An aspartate on a β-strand, with an arginine on a helix close by, marks this site on dehydrogenase/reductase SDR family member 11. The binder is a nanobody. All structures and binding outcomes here are computed predictions, and none comes from an experiment.

Target: MFSAIKTLHQGVDVCINNAGLARPEPLLSGKTEGWRTMIDVNVMAVSICTREAYQSMKERNVDDGHIININSMNGHSVVPQSVVHFYSATKYAVTALTEGLRQELREARTHIRATCISPGLVETGFAFKLHDNDPEQAAATYESIMCLKAEDLANAVIYVLSAPPHVQIGDIQMRPTEQVS

Starting nanobody: EVQLLESGGGLVQPGGSLRLSCAASGFNHEGSITSWVRQAPGKGPEWVSGIEHKKGSTYYARSVKGRFTISRDNSKNTLYLQMNSLRAEDTAVYYCARFMIIEPSWMWKMIRLYRGQGTLVTVSS

Predicted complex (target, then binder):
């Protein structure tokens, strides 16, 4: 009857940076304030939260945590939709920040892991934001292909966290199979 | 001290039922989600079901929706998974996973994720 209790108490500190928003601000006609807001939320806030998460882990002597940035396939490719272009630029920044974080965590000789999860189309309210409150256009986007579901994202997070400690999954790029871009 | 203990696994015939339990102690319950995750032999882990502590909202993987029911008994600090109409593909080690928010923010969450040792469910003739 040896030690059933000790297998139940070991936790893993996980920081999930899930801040993100999009505004339909094309490069040729977008509002500076919309661009500024996307920088502040998608890039600055992620940067600040990453620093604070690391400092919290460090202060609590956590050496085996995991920082997960919710990114986008728009951080890996640019689709031909002007309303997405600036948002995509901010997600490319998240891609770069996550790799930089990985390098700094190694330089600090921690076992803290860094991961992007980079989904394509997800069945959420996100399409409504991009289409500027045009629910018919947003619904057409969802209805044209089978989108990723919340379950699919949950499974991606679980897969990342379940990797053996010596394995760091850097990025999961995931699209609905039928998504062209 | 945080503890998760799964129980209720066993051998069952296809079409049968089992009820899994997860006894929890030492958790902050505000804003937490508790999930069942399973891992079949030779496969990666798969999220099965989850329940929000605060609202009691329940969520299910497509593969189990309509057959499995997650529930909780707050007086016993216990989570349940009622599994009905079991199939061979439901054979797996079932884990209770729970996170506790340790540094909340409107923009990010620092959580600590806990998982028990698991309980084996075998569905076979």
């Amino acid at each position: 009857m040896f030690s059933a209790i000790k297998t139940l108490h070991q936790g893993v500190d996980v920081c999930i940076n899930n801040a993100g928003l999009a505004r339909p601000e094309p490069l040729l006609s977008g509002k500076t304030e919309g661009w500024r807001t996307m920088i502040d939320v998608n890039v600055m806030a992620v940067s600040i939260c990453t620093r604070e998460a690391y400092q919290s882990m460090k202060e609590r002597n956590v050496d085996d945590g995991h920082i997960i940035n919710i990114n986008s396939m728009n951080g890996h490719s640019v689709v031909p939709q002007s309303v997405v272009h600036f948002y995509s630029a901010t997600k490319y920044a998240v891609t770069a920040l996550t790799e930089g974080l990985r390098q700094e965590l190694r330089e600090a000789r921690t076992h803290i892991r860094a991961t992007c999860i980079s989904p394509g189309l997800v069945e959420t309210g996100f399409a409504f934001k991009l289409h500027d409150n045009d629910p018919e256009q947003a619904a057409a986007t969802y209805e044209s292909i089978m989108c990723l579901k919340a379950e699919d994202l949950a499974n991606a997070v679980i897969y990342v966290l379940s990797a053996p400690p010596h394995v760091q999954i850097g990025d999961i790029q995931m699209r609905p199979t039928e998504q062209v871009s | 001290e945080v503890q998760l203990l799964e129980s209720g696994g066993g051998l069952v015939q296809p079409g049968g039922s089992l009820r899994l339990s997860c006894a929890a102690s030492g958790f902050n319950h505000e804003g937490s989600i508790t999930s069942w995750v399973r891992q079949a032999p030779g496969k990666g882990p798969e999220w099965v079901s989850g329940i929000e502590h605060k609202k009691g909202s329940t969520y299910y993987a497509r593969s189990v929706k309509g057959r499995f029911t997650i529930s909780r008994d707050n007086s016993k600090n216990t989570l349940y998974l009622q599994m009905n109409s079991l199939r061979a593909e439901d054979t797996a080690v079932y884990y209770c996973a729970r996170f506790m928010i340790i540094e909340p923010s409107w923009m990010w969450k620092m959580i600590r994720l806990y998982r028990g040792q698991g309980t084996l469910v075998t569905v076979s003739s």

Numbering is sequential along each chain, with no antibody scheme. The binder's CDR3 loop pairs backbone to backbone with the target strand carrying that aspartate, Asp13, while framework residues meet the target helix around Ile158. Each variant is compared with the parent sequence, the best design so far.

Binder Arg112 forms a salt bridge with target Asp13, touches Gly11 and lies near the like-charged Arg60. How does Arg112→Trp stack up against the parent sequence?

Behind it in predicted binding. The variant cannot be placed reliably, so losing the salt bridge is only a plausible cause.

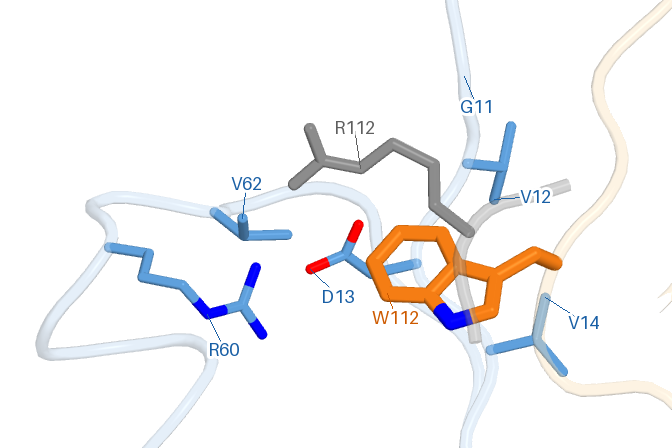
Arg112→Trp laid onto the parent's pose, with the old side chain gray, the new one orange, and target residues including Gly11, Asp13 and Arg60 blue. Only one of the repeated predictions is pictured each time, with dashes for its possible hydrogen bonds; the text counts only contacts that most of the models share.

Binder Ile111 rests against target Val14 and hydrogen-bonds to its backbone. Is Ile111→Phe an improvement or a regression?

A predicted improvement, and it is kept. The backbone bond survives, but packing on Val14 lapses, as does binder Met107's contact with target Ala45. These contacts do not explain the gain.

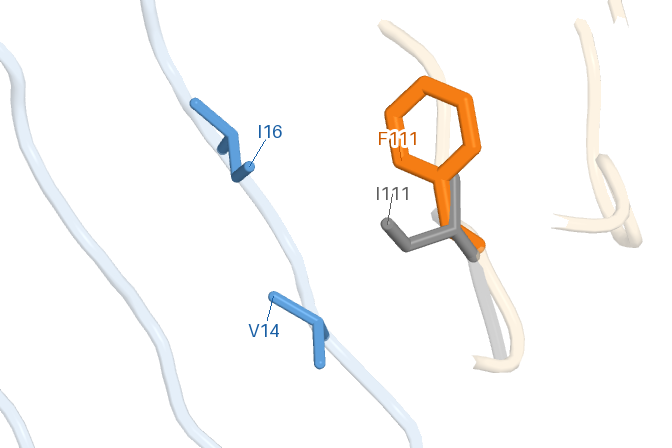
Ile111→Phe beside target Val14 and Ile16.

In CDR3, Ile102 only grazes target Asp13 and Arg60. Could Ile102→Leu give a tighter hold?

Yes, the modelled hold is tighter, and leucine stays. Its own contacts remain marginal, but binder Met107 regains target Ala45 and binder Met110 reaches target Asp13, while binder Glu103 loses its hydrogen bond to target Ser56. Different branching may let the loop settle better.

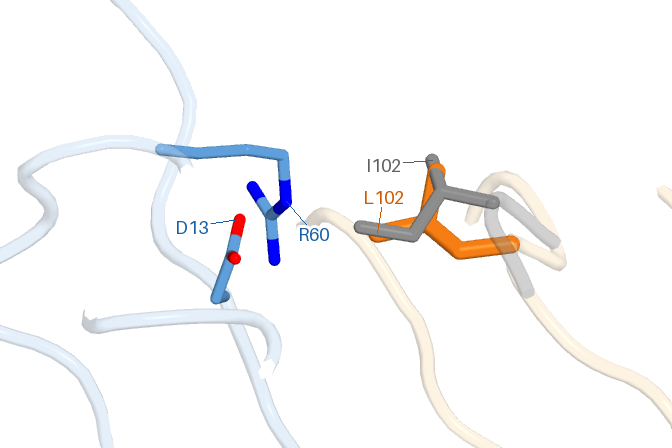
Ile102→Leu near target Asp13 and Arg60.

Binder Trp108 lies against target Cys49. Does the binder attach better after Trp108→Ser?

No, it is predicted to attach about as before, and the parent sequence stands. Serine still touches Cys49, suggesting that the large ring is dispensable.

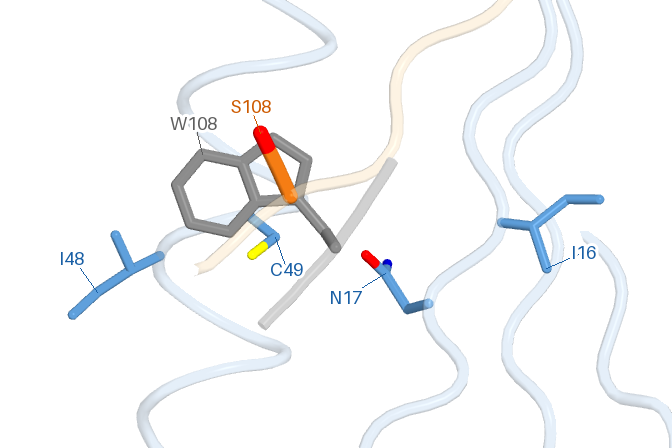
Trp108→Ser with target Asn17, Ile48 and Cys49.

Binder Met107 and Trp108 touch target Ala45 and Cys49, while binder Lys109 and Leu113 pair with the backbone of target Ile16 and Val12. How would binding shift with Met107→Pro + Trp108→Ser + Lys109→Val + Leu113→Tyr?

It is predicted to strengthen, and all four are carried forward. Those contacts persist. Pro107 adds a backbone bond to target Asn18 and packing on Ala19, Ser108 meets target Asn17, and Tyr113 reaches target Leu161. Longer strand pairing and extra nonpolar contact may both help, though no single replacement can be credited.

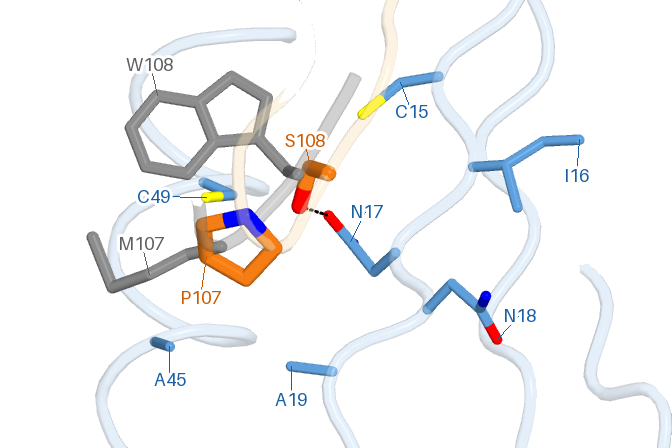
Met107→Pro + Trp108→Ser among target Asn17, Asn18, Ala19, Ala45 and Cys49.

His29 and Glu30 in CDR1 make no lasting contact, and binder Val109 pairs with target Ile16. Would His29→Phe + Glu30→Ser + Val109→Ile raise or lower binding?

Neither, by the prediction, so none is kept. Ile109 retains the backbone bond, which needs no particular side chain, while binder Met110 slips off target Asp13.

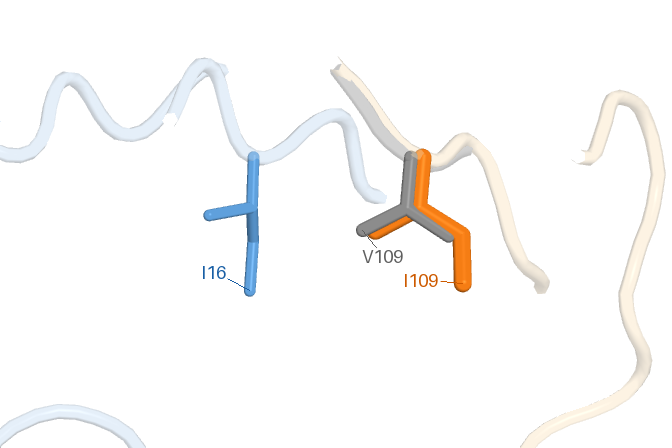
Val109→Ile next to target Ile16.

Binder Phe99 brushes target Leu161, Ser108 touches target Asn17 and Cys49, and Tyr114 covers target Gln10 and Gly11. How does Phe99→Trp + Ser108→Asn + Tyr114→His compare with the parent sequence?

It falls behind in computed binding. Trp99 gains target Val14, Ile16, Val157 and Leu161, and Asn108 keeps serine's partners, but His114 loses target Gln10. Binder Phe111 also stops packing on target Val14, and framework Arg62 loses its salt bridges to target Glu151 and Asp152. Added bulk may disturb the wider fit.

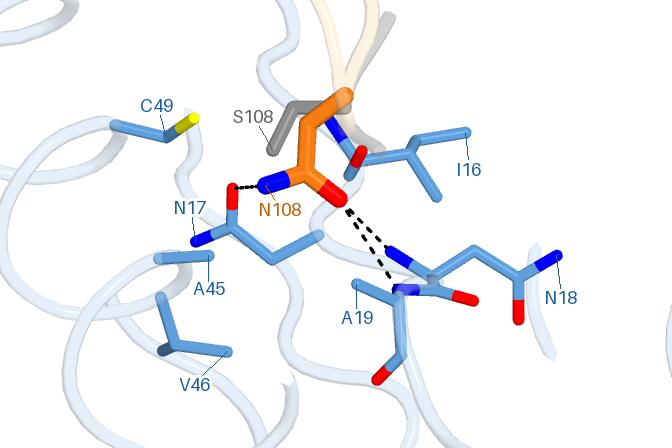
Ser108→Asn with target Asn17, Ala45 and Cys49.

Binder Leu102 skims target Asp13 and Arg60, and Val109 pairs with target Ile16. Binder Met110 touches target Asp13, Ala53, Ser56 and Met57, while Phe111 now packs against target Val14, Ile16 and Leu161. Is Leu102→Tyr + Val109→Leu + Met110→Leu + Phe111→Val an improvement or a regression?

A large predicted regression. The backbone bonds hold and Tyr102 hydrogen-bonds to target Arg60, but Leu110 reaches only target Cys15 and Ala53, and Val111 only target Val14. Shortening two neighboring hydrophobic side chains probably leaves the interface underfilled.

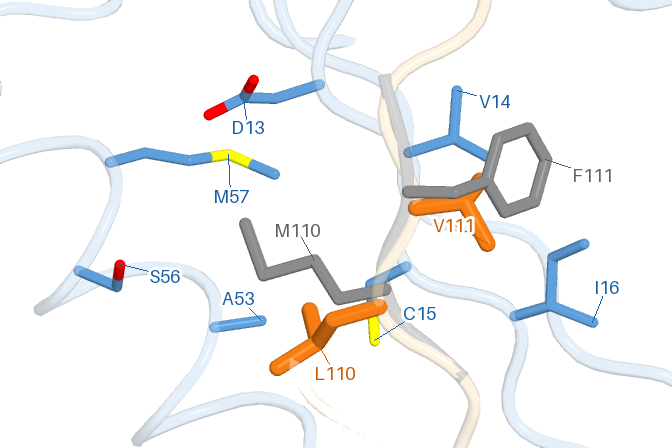
Met110→Leu + Phe111→Val with target Val14, Ile16, Ala53 and Met57.

Binder Pro107 engages target Asn18, Ala19 and Ala45, Tyr113 meets target Val12 and Leu161, and Tyr114 covers target Gln10 and Gly11. Could Pro107→Leu + Tyr113→Gln + Tyr114→Ser tighten the hold?

No, the predicted hold is far looser, and no dependable pose emerges. Losing proline's rigidity, the aromatic surfaces, or both could be responsible.

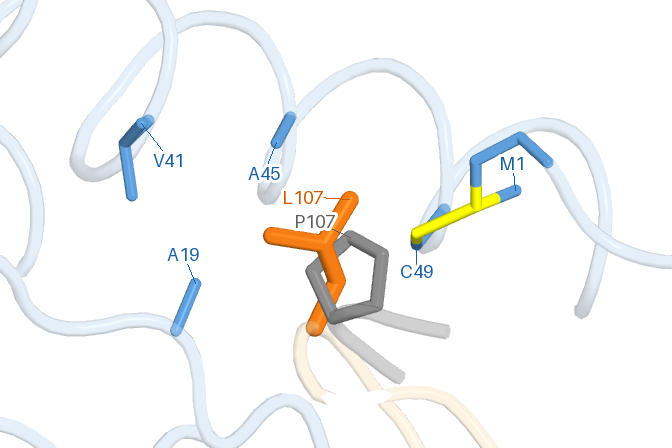
Pro107→Leu near target Ala19, Val41, Ala45 and Cys49.

Binder Leu102 sits at the fringe of target Asp13 and Arg60, Val109 pairs with target Ile16, and Arg112 bridges to target Asp13. Does the binder attach better after Leu102→Tyr + Val109→Thr + Arg112→Ser?

No, it is expected to attach less well. Tyr102 bonds to target Arg60 and Thr109 stays paired, but Ser112 offers Asp13 only a hydrogen bond. Binder Met110 also trades target Asp13, Ser56 and Met57 for Cys15. The missing positive charge is a likely cause, consistent with Arg112→Trp.

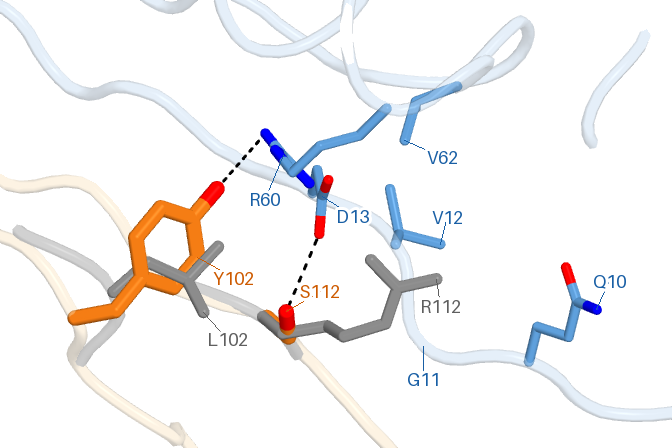
Arg112→Ser + Leu102→Tyr around target Gly11, Asp13 and Arg60.

Binder Met110 spans target Asp13, Ala53, Ser56 and Met57. How would binding shift with Met110→Leu alone?

Predicted binding hardly shifts, and methionine stays. Leucine packs only against target Cys15, apparently without penalty. The earlier large loss involving Leu110 therefore probably owes more to its companions, perhaps Phe111→Val, or to the combination.

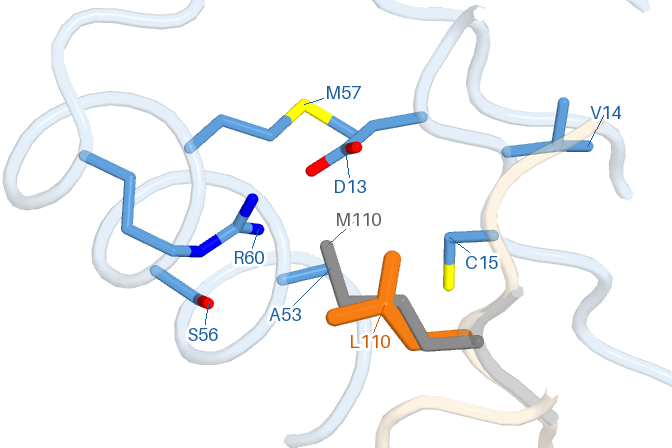
Met110→Leu with target Cys15, Ala53, Ser56 and Met57.

His53 in CDR2 has no stable partner on the target. Would His53→Gly raise or lower binding?

Neither is expected, and histidine stays. Glycine makes no steady contact either, which probably explains the tie.

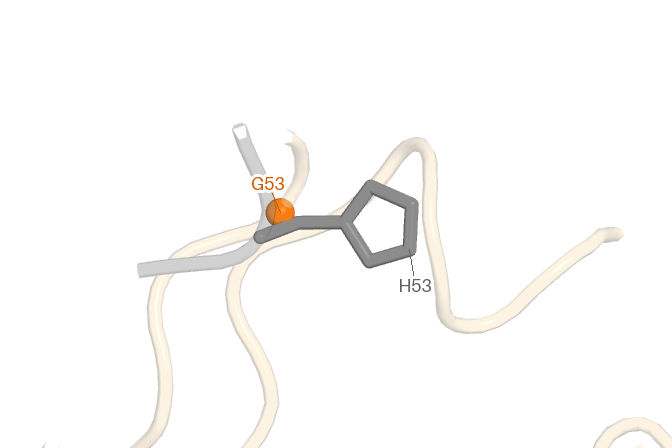
His53→Gly, with no target residue close enough to draw.

Binder Phe99 grazes target Leu161, Val109 pairs with target Ile16, Tyr113 meets target Val12 and Leu161, and Tyr114 lies over target Gln10 and Gly11. How does Phe99→Asn + Val109→Leu + Tyr113→Leu + Tyr114→Asn stack up?

Far behind the parent sequence in predicted binding, with no trustworthy pose. Both variants that remove the tyrosine pair fare very poorly, which implicates those rings without isolating them.

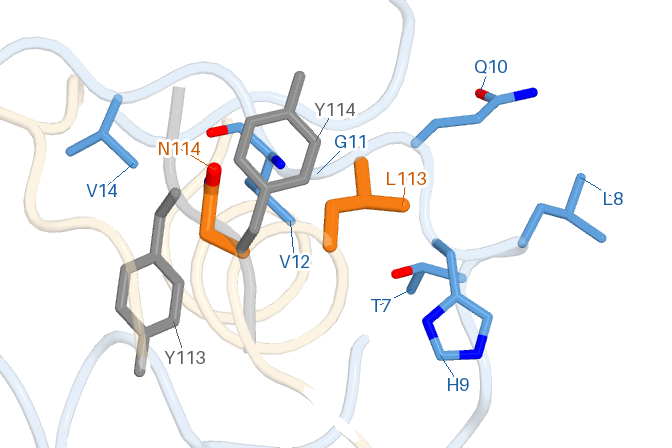
Tyr113→Leu + Tyr114→Asn laid onto the parent's pose, beside target Gln10, Gly11 and Val12.

Lys54 in CDR2 and Trp106 in CDR3 lack steady contacts. Binder Val109 pairs with target Ile16, and Met110 touches target Asp13, Ala53, Ser56 and Met57. Is Lys54→Ser + Trp106→Ser + Val109→Ile + Met110→Phe an improvement or a regression?

Neither: its computed binding is on par, and it is set aside. Ile109 stays paired, and Phe110 adds target Val14 and Cys15 to methionine's contacts. Binder Arg112 gains a bond to target Gly11, while binder Arg62 loses its bridge to target Asp152. Broader contact need not mean a better design.

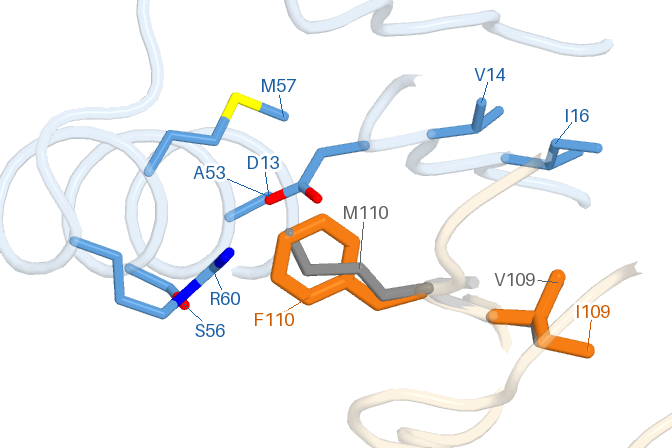
Met110→Phe + Val109→Ile with target Val14, Ile16, Ala53 and Met57.

Thr34 in CDR1, Ser57 in CDR2 and Pro104 in CDR3 have no persistent target contact. Could Thr34→Met + Ser57→Thr + Pro104→Lys give a tighter hold?

Yes, a tighter predicted hold, and this becomes the parent sequence. None of the new residues touches the target steadily, and binder Ser108 stops packing against target Asn17, so the contacts leave the gain unexplained.

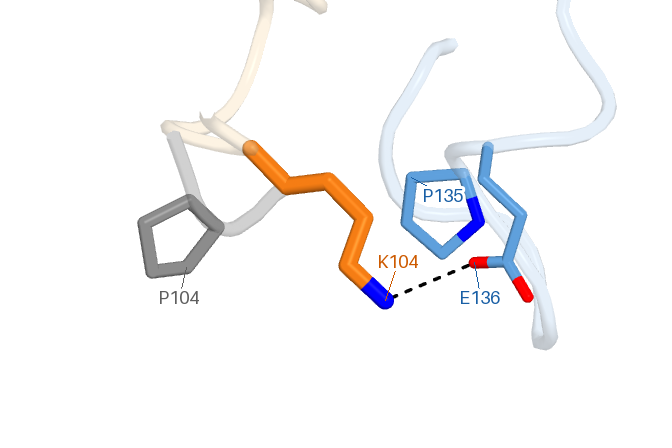
Pro104→Lys with target Pro135 and Glu136.

Binder Leu102 still scarcely reaches target Asp13 and Arg60. Does the binder attach better after Leu102→Tyr alone?

No, modelled attachment is about as before, so leucine remains. Tyrosine packs against and hydrogen-bonds to both residues. However, binder Met110 exchanges target Ser56 and Met57 for Cys15, and binder Arg112 loses its packing on target Gly11. Gains and losses may cancel.

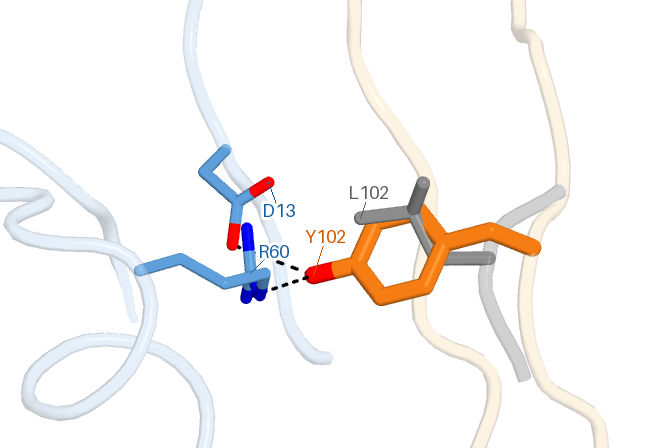
Leu102→Tyr beside target Asp13 and Arg60.

Binder Pro107 bonds to the backbone of target Asn18 and touches Ala19 and Ala45. Would Pro107→Ser raise or lower binding?

Neither: predicted binding is about level, and proline stays. Serine keeps the Asn18 and Ala19 contacts, binder Trp106 takes over target Ala45, and binder Ser108 swaps a hydrogen bond to target Asn17 for packing. Backbone pairing seems to matter more here than the proline ring.

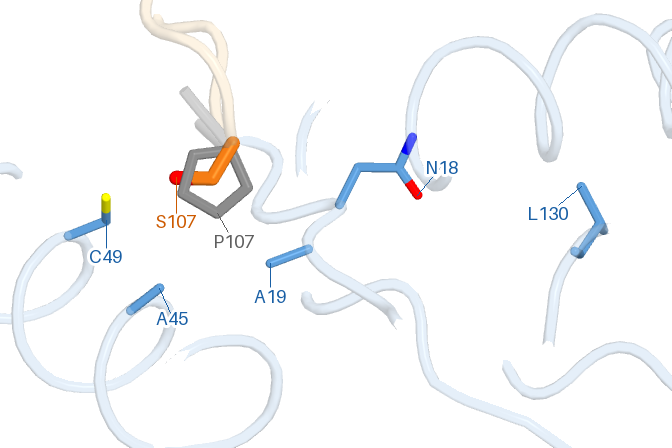
Pro107→Ser with target Asn18, Ala19 and Ala45.

The best design, predicted to bind far better than the start, carries Thr34→Met + Ser57→Thr + Ile102→Leu + Pro104→Lys + Met107→Pro + Trp108→Ser + Lys109→Val + Ile111→Phe + Leu113→Tyr. Its interface is modelled with confidence.

Final nanobody: EVQLLESGGGLVQPGGSLRLSCAASGFNHEGSIMSWVRQAPGKGPEWVSGIEHKKGTTYYARSVKGRFTISRDNSKNTLYLQMNSLRAEDTAVYYCARFMILEKSWPSVMFRYYRGQGTLVTVSS

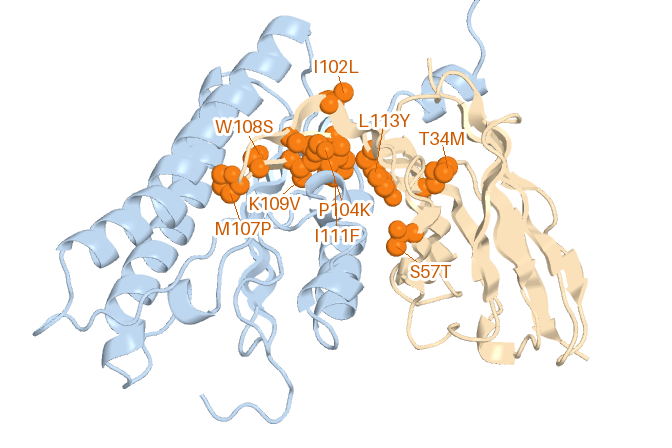
The final complex, with the target pale blue, the binder pale orange, and side chains that differ from the start as orange spheres.

The predictions favor a CDR3 that lies alongside the target strand, with binder positions 107, 109, 111 and 113 bonding to the backbone of target Asn18, Ile16, Val14 and Val12. On the binder, they favor phenylalanine at 111, arginine at 112 facing target Asp13, leucine over isoleucine at 102, and probably tyrosines at 113 and 114. Proline or serine suits 107, serine suffices at 108, valine or isoleucine serves at 109, and 110 accepts several hydrophobic side chains. Framework Val37, Pro45 and Trp47 cover the target helix, with binder Arg62 meeting target Glu151 and Asp152.

The predictions argue against removing the charge at 112 or stripping the aromatic rings around it, and against counting a new contact as progress when it displaces existing ones.